Side-chain changes in a minibinder against a winged helix-turn-helix protein

The target, a winged helix-turn-helix DNA-binding protein from Streptomycetaceae (possibly one domain of it): MTTTRYVPPIPTAEYVAISREALAVLSLVELTANSFRLMYTLLAYQDPETGCAGLSQAEMGTLLGLSAPSVNRSVKQLADKGLAWLLEPGVYQIHPLLTGGKMRAGLAAVPRIESLDPERFGERLRQRYEGQLANLGIGA

The starting binder, 85 residues long: SRRELRRIERDIRDLQREVDRLQRDPNVTGRELRRLADNQFRVLDRIIAEMKEDPDEAEEHFEELMPIFEEFNDLLNEYGRRRAQ

Folding the sequences together gives this model.
């Protein structure tokens, strides 16, 4: 038996380009696991011309297997962090840093991505590179 | 402080020049990579320390430093590839 669930088609057929800078920013934002899952969903559904994702919260819940309250909390967290926000029902603008500069025309202001704890970022970055250096046999 | 931010700007330019030089060098050594890593972390520590006094300008320098770390990651990957041969 085939389980049939409406899932909106992804706007592009193949790939979304995500810069190393965008990935670094995403690794630094303190989000719940569900909010990260939602962030990746929005990136996958982004329109290549506008960087907007055409998804209602009901559709997000279907895609992610999340309750409506869980989706709503995740949407609010992404907006609080400046990563993505509601423009109109069923349309979410993803921050232009994450879309490669794409954003819907006529936006007056772009929210600032709420920065992570810089000291925790510095510690994680140092740990990562020290591990890589050690794996390569490069000592202090 | 404006004096410290100018120092950070200079340090970032110095890091960019060093990364660019090492990217063109077919014989990069592990010692050179360690020195570059230590210099990058020193600059990162200065930027983080400056966040309390001028968070907007310090955050801009933070964002300028990240591509340099990405280029450094490319140097580490190439170093590992050459040694695995």
């Amino acid at each position: 038996m085939t389980t049939t669930r409406y899932v909106p088609p992804i706007p592009t057929a193949e790939y979304v380009a995500i810069s190393r800078e965008a990935l670094a920013v995403l690794s630094l934002v303190e989000l719940t696991a569900n909010s990260f899952r939602l962030m990746y969903t929005l990136l996958a559904y982004q329109d290549p011309e506008t960087g907007c994702a055409g998804l209602s919260q009901a559709e997000m819940g279907t895609l992610l297997g999340l309750s409506a309250p869980s989706v709503n909390r995740s949407v609010k967290q992404l907006a609080d962090k400046g990563l993505a926000w509601l423009l109109e029902p069923g349309v979410y603008q993803i921050h232009p840093l994450l879309t490669g500069g794409k954003m819907r025309a006529g936006l007056a202001a772009v929210p600032r991505i709420e920065s992570l704890d810089p000291e925790r970022f510095g510690e994680r970055l140092r740990q990562r590179y020290e591990g890589q250096l050690a794996n390569l046999g490069i000592g202090a | 402080s404006r004096r410290e931010l100018r120092r950070i700007e200079r340090d970032i330019r110095d890091l960019q020049r060093e990364v660019d030089r090492l990217q063109r060098d077919p014989n990069v050594t592990g010692r050179e990579l360690r020195r570059l890593a230590d210099n990058q972390f020193r600059v990162l520590d200065r930027i983080i320390a400056e966040m309390k006094e001028d968070p907007d300008e310090a955050e801009e320098h933070f964002e300028e430093l990240m591509p340099i770390f990405e280029e450094f990651n490319d140097l580490l990957n190439e170093y590992g590839r050459r040694r695995a041969q």

The site centered on a helical stretch of the target, where P118, F121, L125, Y129 and L136 offered packing surfaces among charged residues. Binder helices 2 and 3 covered it with side chains including F41, I48, F62, F69 and L76. Around them, binder R34 formed a salt bridge with target E130, binder D45 with target R126, and binder D56 and E59 with the target's loop residue R112.

All structures and outcomes here were computed, not measured in a laboratory. Each mutant was made from, and compared with, the best binder so far, called the reference.

1. Binding-wise, the E59Y/N73E mutant was predicted to be improved. Binder E73 kept the asparagine's hydrogen bond to target Q132, added one to Y129, and formed salt bridges with target R20 and R128. Binder Y59 packed against target R112 in place of the old salt bridge. An acid suits nearby arginines, but either change may have supplied the gain. Both were carried forward.

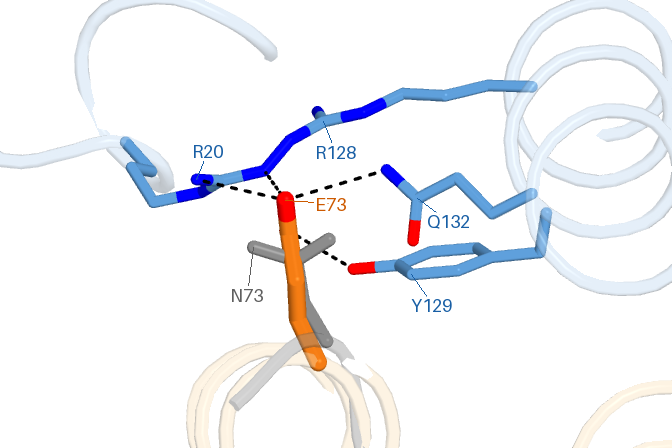
N73E, with the old side chain in gray, the new one in orange, and target R20, R128, Y129 and Q132 in blue. In every panel, a dashed line is a polar contact in that particular model; the text follows the consensus of the predictions, so the two can differ.

2. The predicted effect of F41Q and F62P on binding was strongly negative. Binder F41 had rested on target R126 and Y129, and binder F62 on target F121. The mutant could not be placed reliably, perhaps because both rings were gone and proline disturbed helix 3.

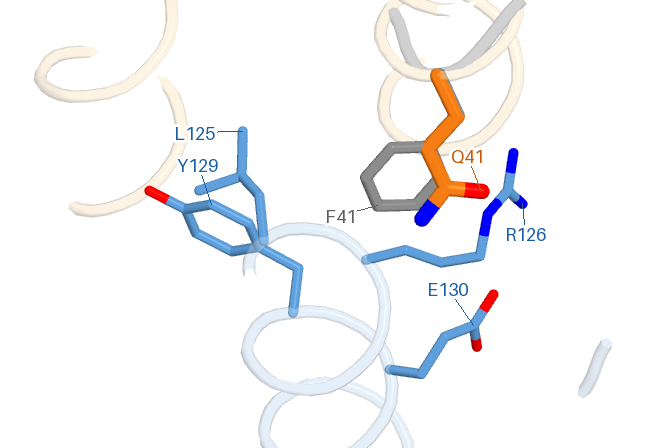
F41Q, overlaid on the reference pose beside target L125, R126, Y129 and E130.

3. The model suggested that R34H, F69L and L76F left affinity far lower than before. Binder R34 had paired with target E130, binder F69 had covered target L125 and Y129, and binder L76 had met target Q132 and L136. Histidine is a poor substitute in a salt bridge, but without a dependable structure the cause remained open.

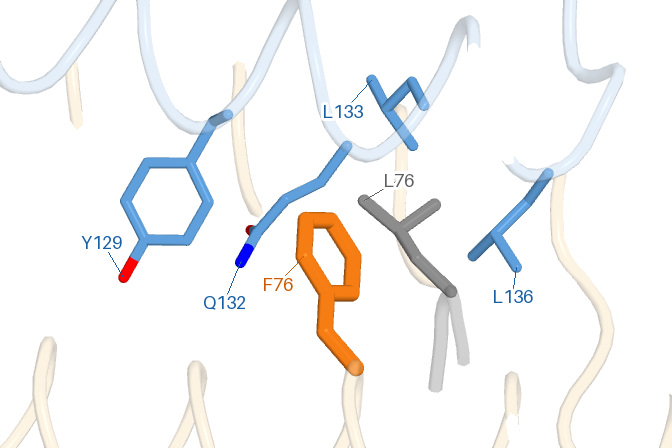
L76F near target Y129, Q132, L133 and L136.

4. With F69L and L76S, binding was expected to get weaker. No convincing complex emerged. Both changes shrank side chains lying along the target helix from L125 to L136, so lost nonpolar packing was a plausible cause.

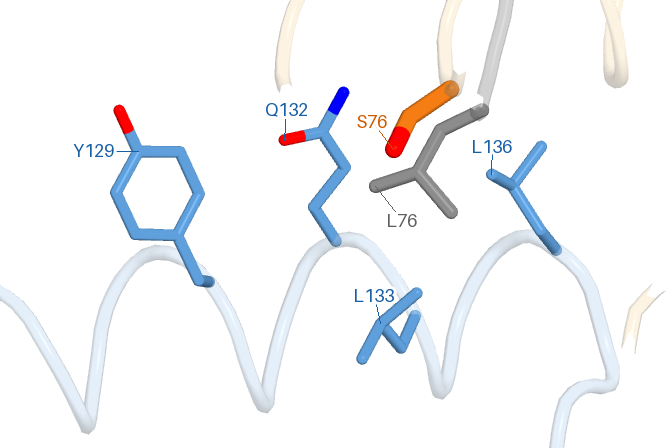
L76S beside target Y129, Q132, L133 and L136.

5. Relative to the reference, I48V, D56E and Y79F were together predicted to be detrimental to binding. The shorter binder V48 kept target E119 but lost P118, and binder E56 only grazed its former salt-bridge partner, target R112. Binder F79 still met target L136 and I138, making the other changes likelier causes.

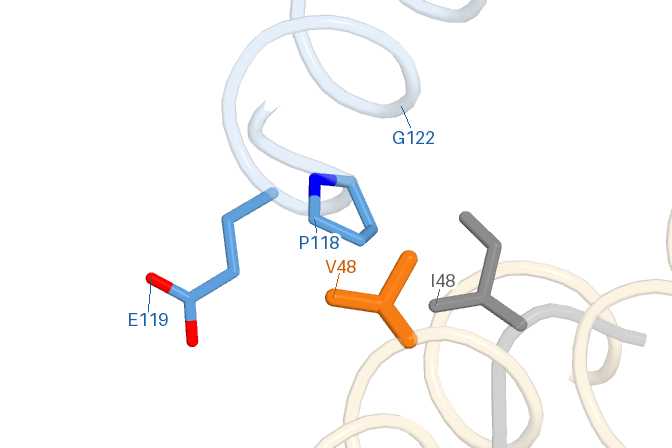
I48V with target P118, E119 and G122.

6. The K52R/L76Y mutant was computed to have impaired binding, and its placement was uncertain. Binder K52 had paired with target E119, and arginine preserved the charge. Suspicion therefore fell more on the bulky tyrosine, which replaced a leucine fitted against target Q132 and L136.

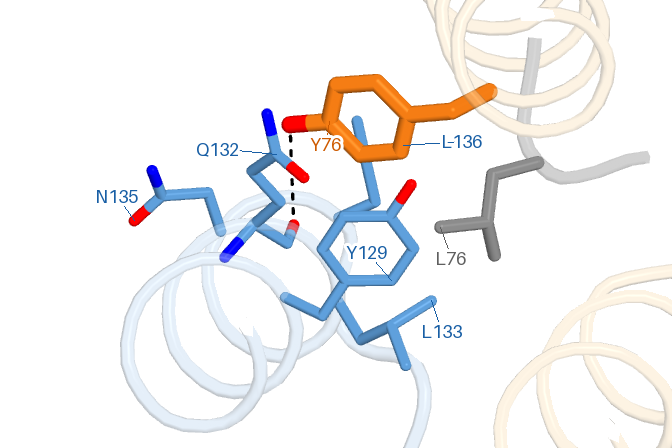
L76Y near target Y129, Q132, L133 and L136.

7. The modelled effect of F69L and E73P on binding was about neutral. Binder L69 still touched target L125, while binder P73 lay against target Y129 without the glutamate's salt bridges or hydrogen bonds. New packing, by binder F41 on target L125 and binder F62 on target L116 and P118, may have compensated. Neither change was kept.

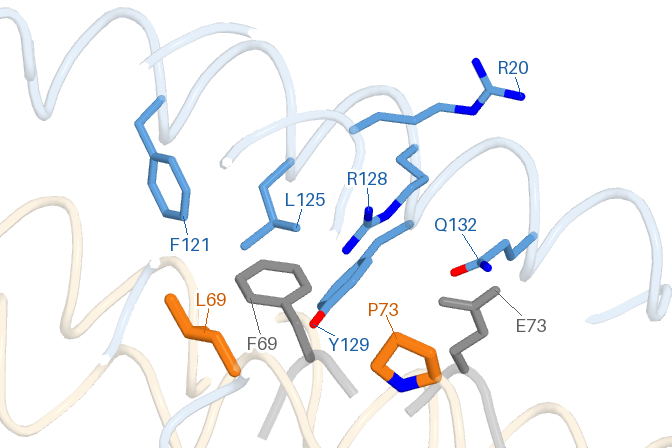
E73P and F69L among target R20, L125, R128, Y129 and Q132.

8. The model suggested that F62D and Y79E left affinity much lower, with no trustworthy bound arrangement. Binder F62 had covered target F121, and binder Y79 had covered target L136 and I138. Carboxylates are costly to remove from water and probably suited these nonpolar patches poorly.

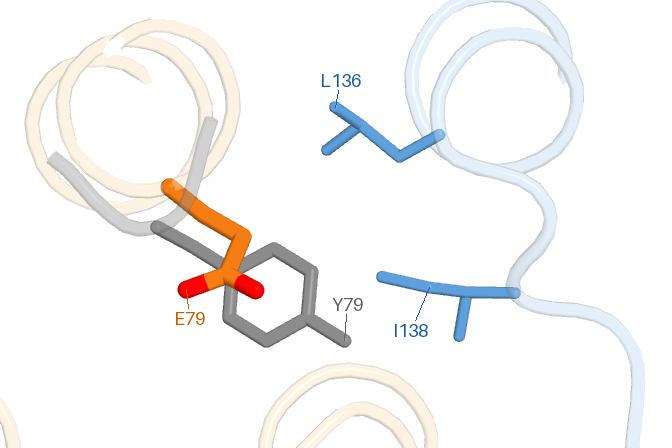
Y79E beside target L136 and I138.

9. The expected effect of I48Y and D56E was much weaker binding. Binder I48 had fitted against target P118 and E119, where tyrosine may have been too large. Binder D56 had paired with target R112, and lengthening it may also have mattered. The complex was too uncertain to separate these explanations.

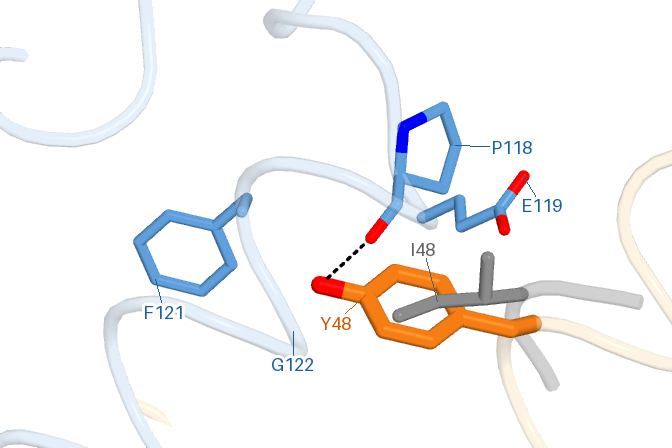
I48Y near target P118, E119, F121 and G122.

10. R34S with D45S was predicted to be highly detrimental to binding. The original side chains had formed salt bridges with target E130 and R126, respectively. Short, neutral serines could reproduce neither, which may explain why the mutant found no well-defined position.

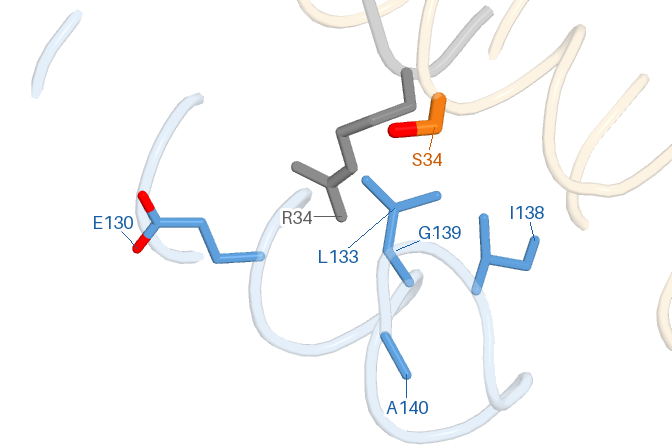
R34S with target E130, L133, G139 and A140.

11. Binding-wise, the E63V/G80A mutant was modelled as improved. Binder E63 had hardly reached the target, whereas V63 packed against target P96 and L97, a nonpolar patch suited to valine. Binder Y59 gained a hydrogen bond to target H95, as did the backbone of binder P55 to target R112. Binder A80, like the glycine, only brushed target L136, so valine seemed the likelier contributor. Both changes entered the reference.

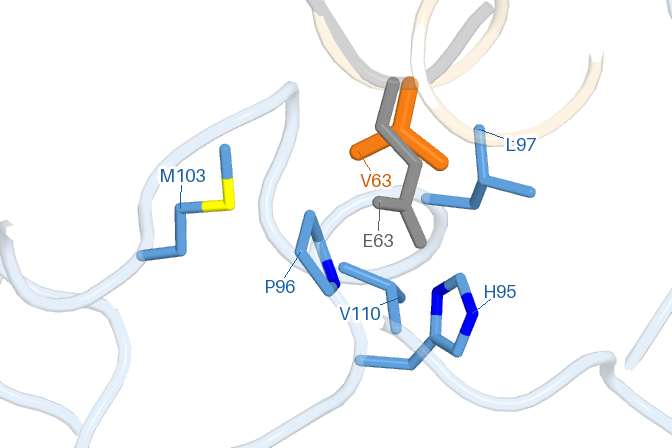
E63V near target H95, P96 and L97, with the old binder overlaid on the new pose.

12. The computed effect of E60Y and A80V on binding was roughly neutral. Both positions had been marginal, but binder Y60 now met target V110, and binder V80 met target L136. Meanwhile binder L76 lost that same leucine, and binder E73 lost its hydrogen bond to target Q132. Gains and losses may have cancelled, and the reference stood.

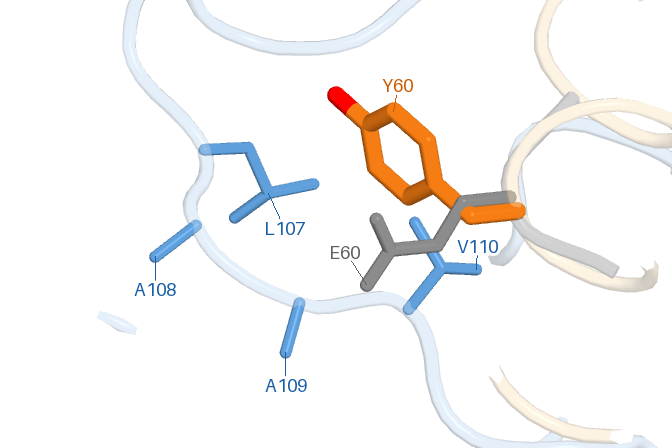
E60Y beside target L107, A108, A109 and V110.

13. The model suggested that R34Q and D56R left affinity far below that of the reference. Glutamine removed the charge that had paired with target E130, and binder R56 put a positive charge where an acid had faced target R112. Poorer charge matching was a reasonable inference, though no reliable structure supported it.

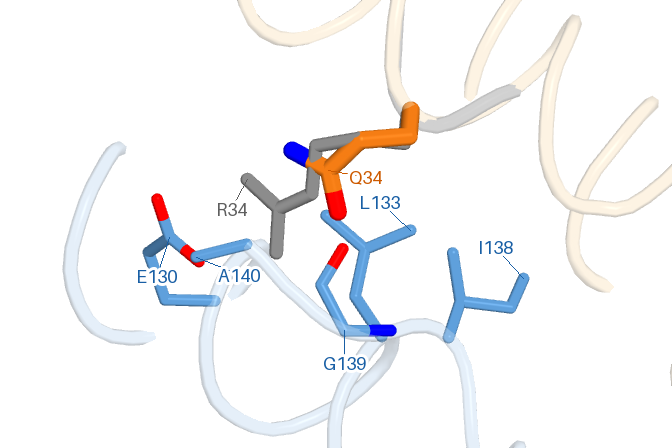
R34Q, overlaid on the reference pose near target E130, L133, G139 and A140.

14. With Y59M and F62D, binding was expected to get much weaker. Binder Y59 had hydrogen-bonded to target H95 and the I113 backbone, while binder F62 had nestled against target L97, P118 and F121. Neither replacement held a consistent contact, and binder P55 and D56 lost their bonds to target R112. As in mutant 8, an acid facing nonpolar surface was a likely problem.

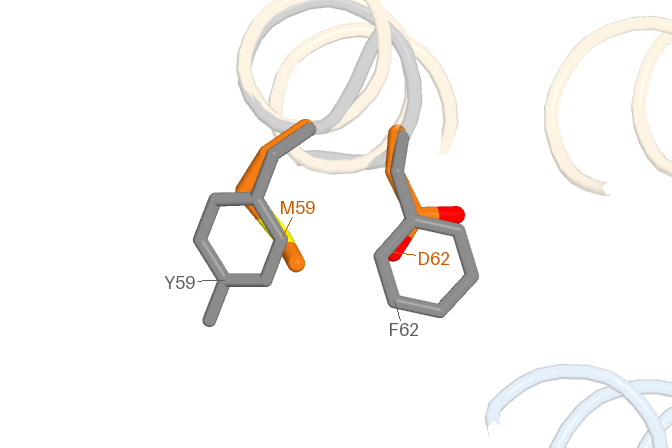
Y59M and F62D, with the old binder overlaid on the new pose and no target residue near enough to draw.

15. Relative to the reference, A37K, P67A and E70Q were predicted to benefit binding. Where alanine had scarcely touched, binder K37 laid its long chain against target Y129 and L133 and paired its charge with target E130. Binder A67 loosened the proline's contact with target G101, while binder Q70 settled onto target G100. Lysine offered the clearest explanation, although it was not tested alone. All three were kept.

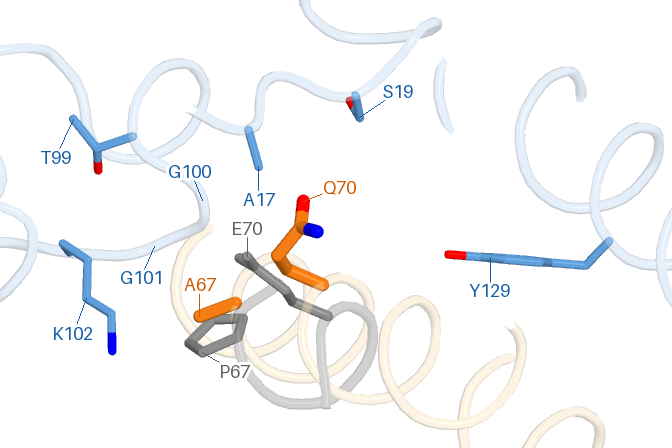
E70Q and P67A near target S19, G100 and G101.

16. The R34Q/K37D/A67F mutant had impaired predicted binding. Binder positions 34 and 37 both lost their salt bridges to target E130, and one now carried the same charge as that glutamate. Binder F67 gained packing against target P96, G100 and G101, apparently too little to compensate.

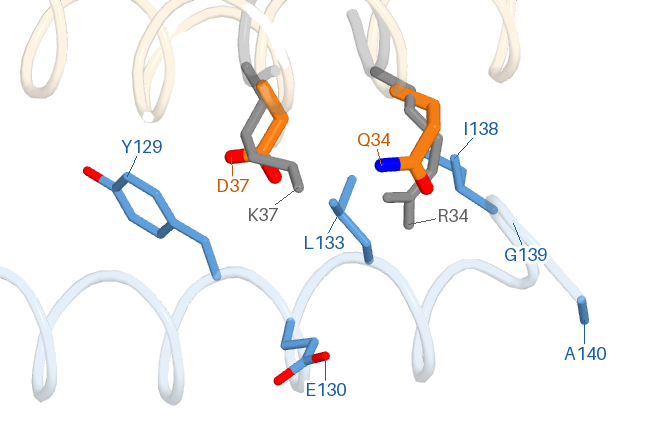
R34Q and K37D beside target Y129, E130 and L133.

17. The predicted effect of E60R and F69L on binding was positive. Binder position 60 moved its hydrogen bond from the backbone of target V110 to that of L107, and binder L69 kept target Y129 but released L125. Binder I48 and Y59 gained packing on target P118, although binder D56 lost its salt bridge. These mixed contacts did not clearly explain the gain. Both changes were carried forward.

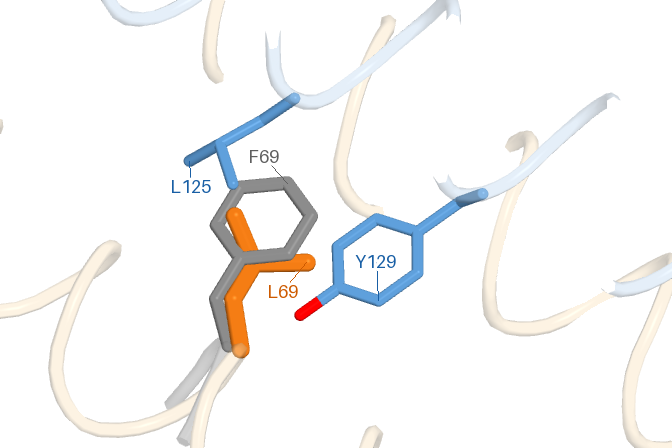
F69L with target L125 and Y129.

18. The model suggested that F41Y, Y59F and L76K left affinity far lower, and it gave no credible placement. Binder position 41 gained a hydroxyl near target L125, R126 and Y129, while position 59 lost the hydroxyl suited to bonding with target H95. Lysine put a charge where binder L76 had lain against target Y129 and Q132. Any of these could have contributed.

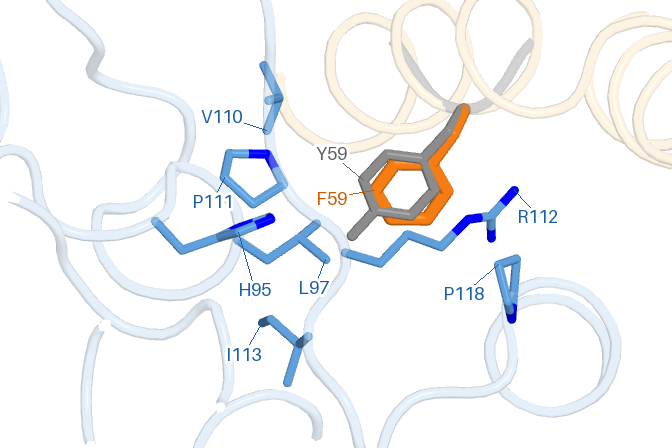
Y59F, overlaid on the reference pose near target H95, V110, R112 and P118.

19. The expected effect of R34Q and Q70D was weaker binding. Binder Q34 still touched target L133 but lost the salt bridge to E130 and the hydrogen bond to the G139 backbone. Binder D70 made only glancing contact with target G100, where glutamine had packed. Losing the arginine probably mattered, since every mutant lacking it fared worse.

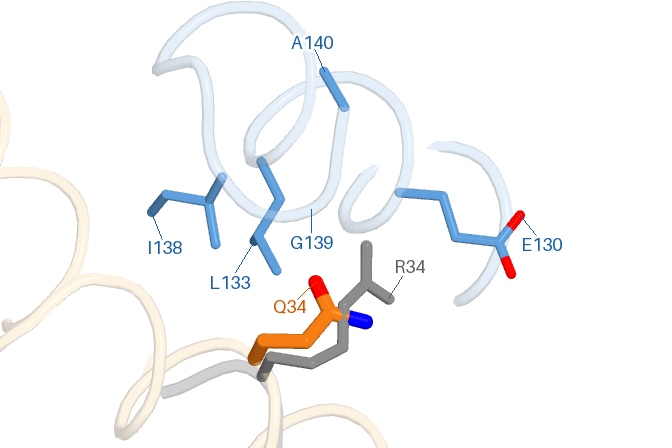
R34Q near target E130, L133, G139 and A140.

The best design was mutant 17, which carried A37K, E59Y, E60R, E63V, P67A, F69L, E70Q, N73E and G80A. It was predicted to bind far better than the starting binder, through a confidently modelled interface.

Its sequence: SRRELRRIERDIRDLQREVDRLQRDPNVTGRELRRLKDNQFRVLDRIIAEMKEDPDEAYRHFVELMAILQEFEDLLNEYARRRAQ

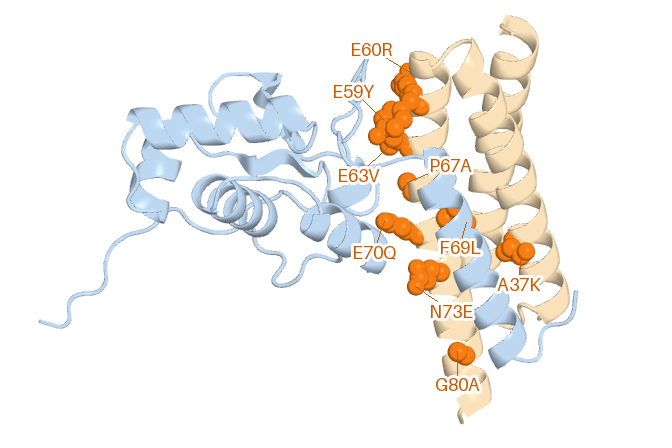
The final complex, with the target in pale blue, the binder in pale orange, and side chains that differ from the start as orange spheres.

The predictions favored a nonpolar core along the target helix. It comprised aromatic binder F41 and F62 against target Y129 and F121, aliphatic binder I48 by target P118, and binder L76 by target Y129 and Q132, with binder Y79 covering target L136 and I138. Around it they favored matched charges: binder R34 and K37 at target E130, and binder D45 at target R126. Binder Y59 and V63 extended the interface to target H95 and P96, with a hydrogen-bonding ring and a small nonpolar group. Binder position 69 accepted leucine, and binder E73 suited target R128 but appeared dispensable.

Because changes always came in groups, these preferences remained inferences. The predictions disfavored mutants that removed binder R34, put an acid at 37, 62 or 79 or a proline at 62, made F41 more polar, resized I48, replaced D56, or exchanged L76 for an aromatic, small polar or charged side chain.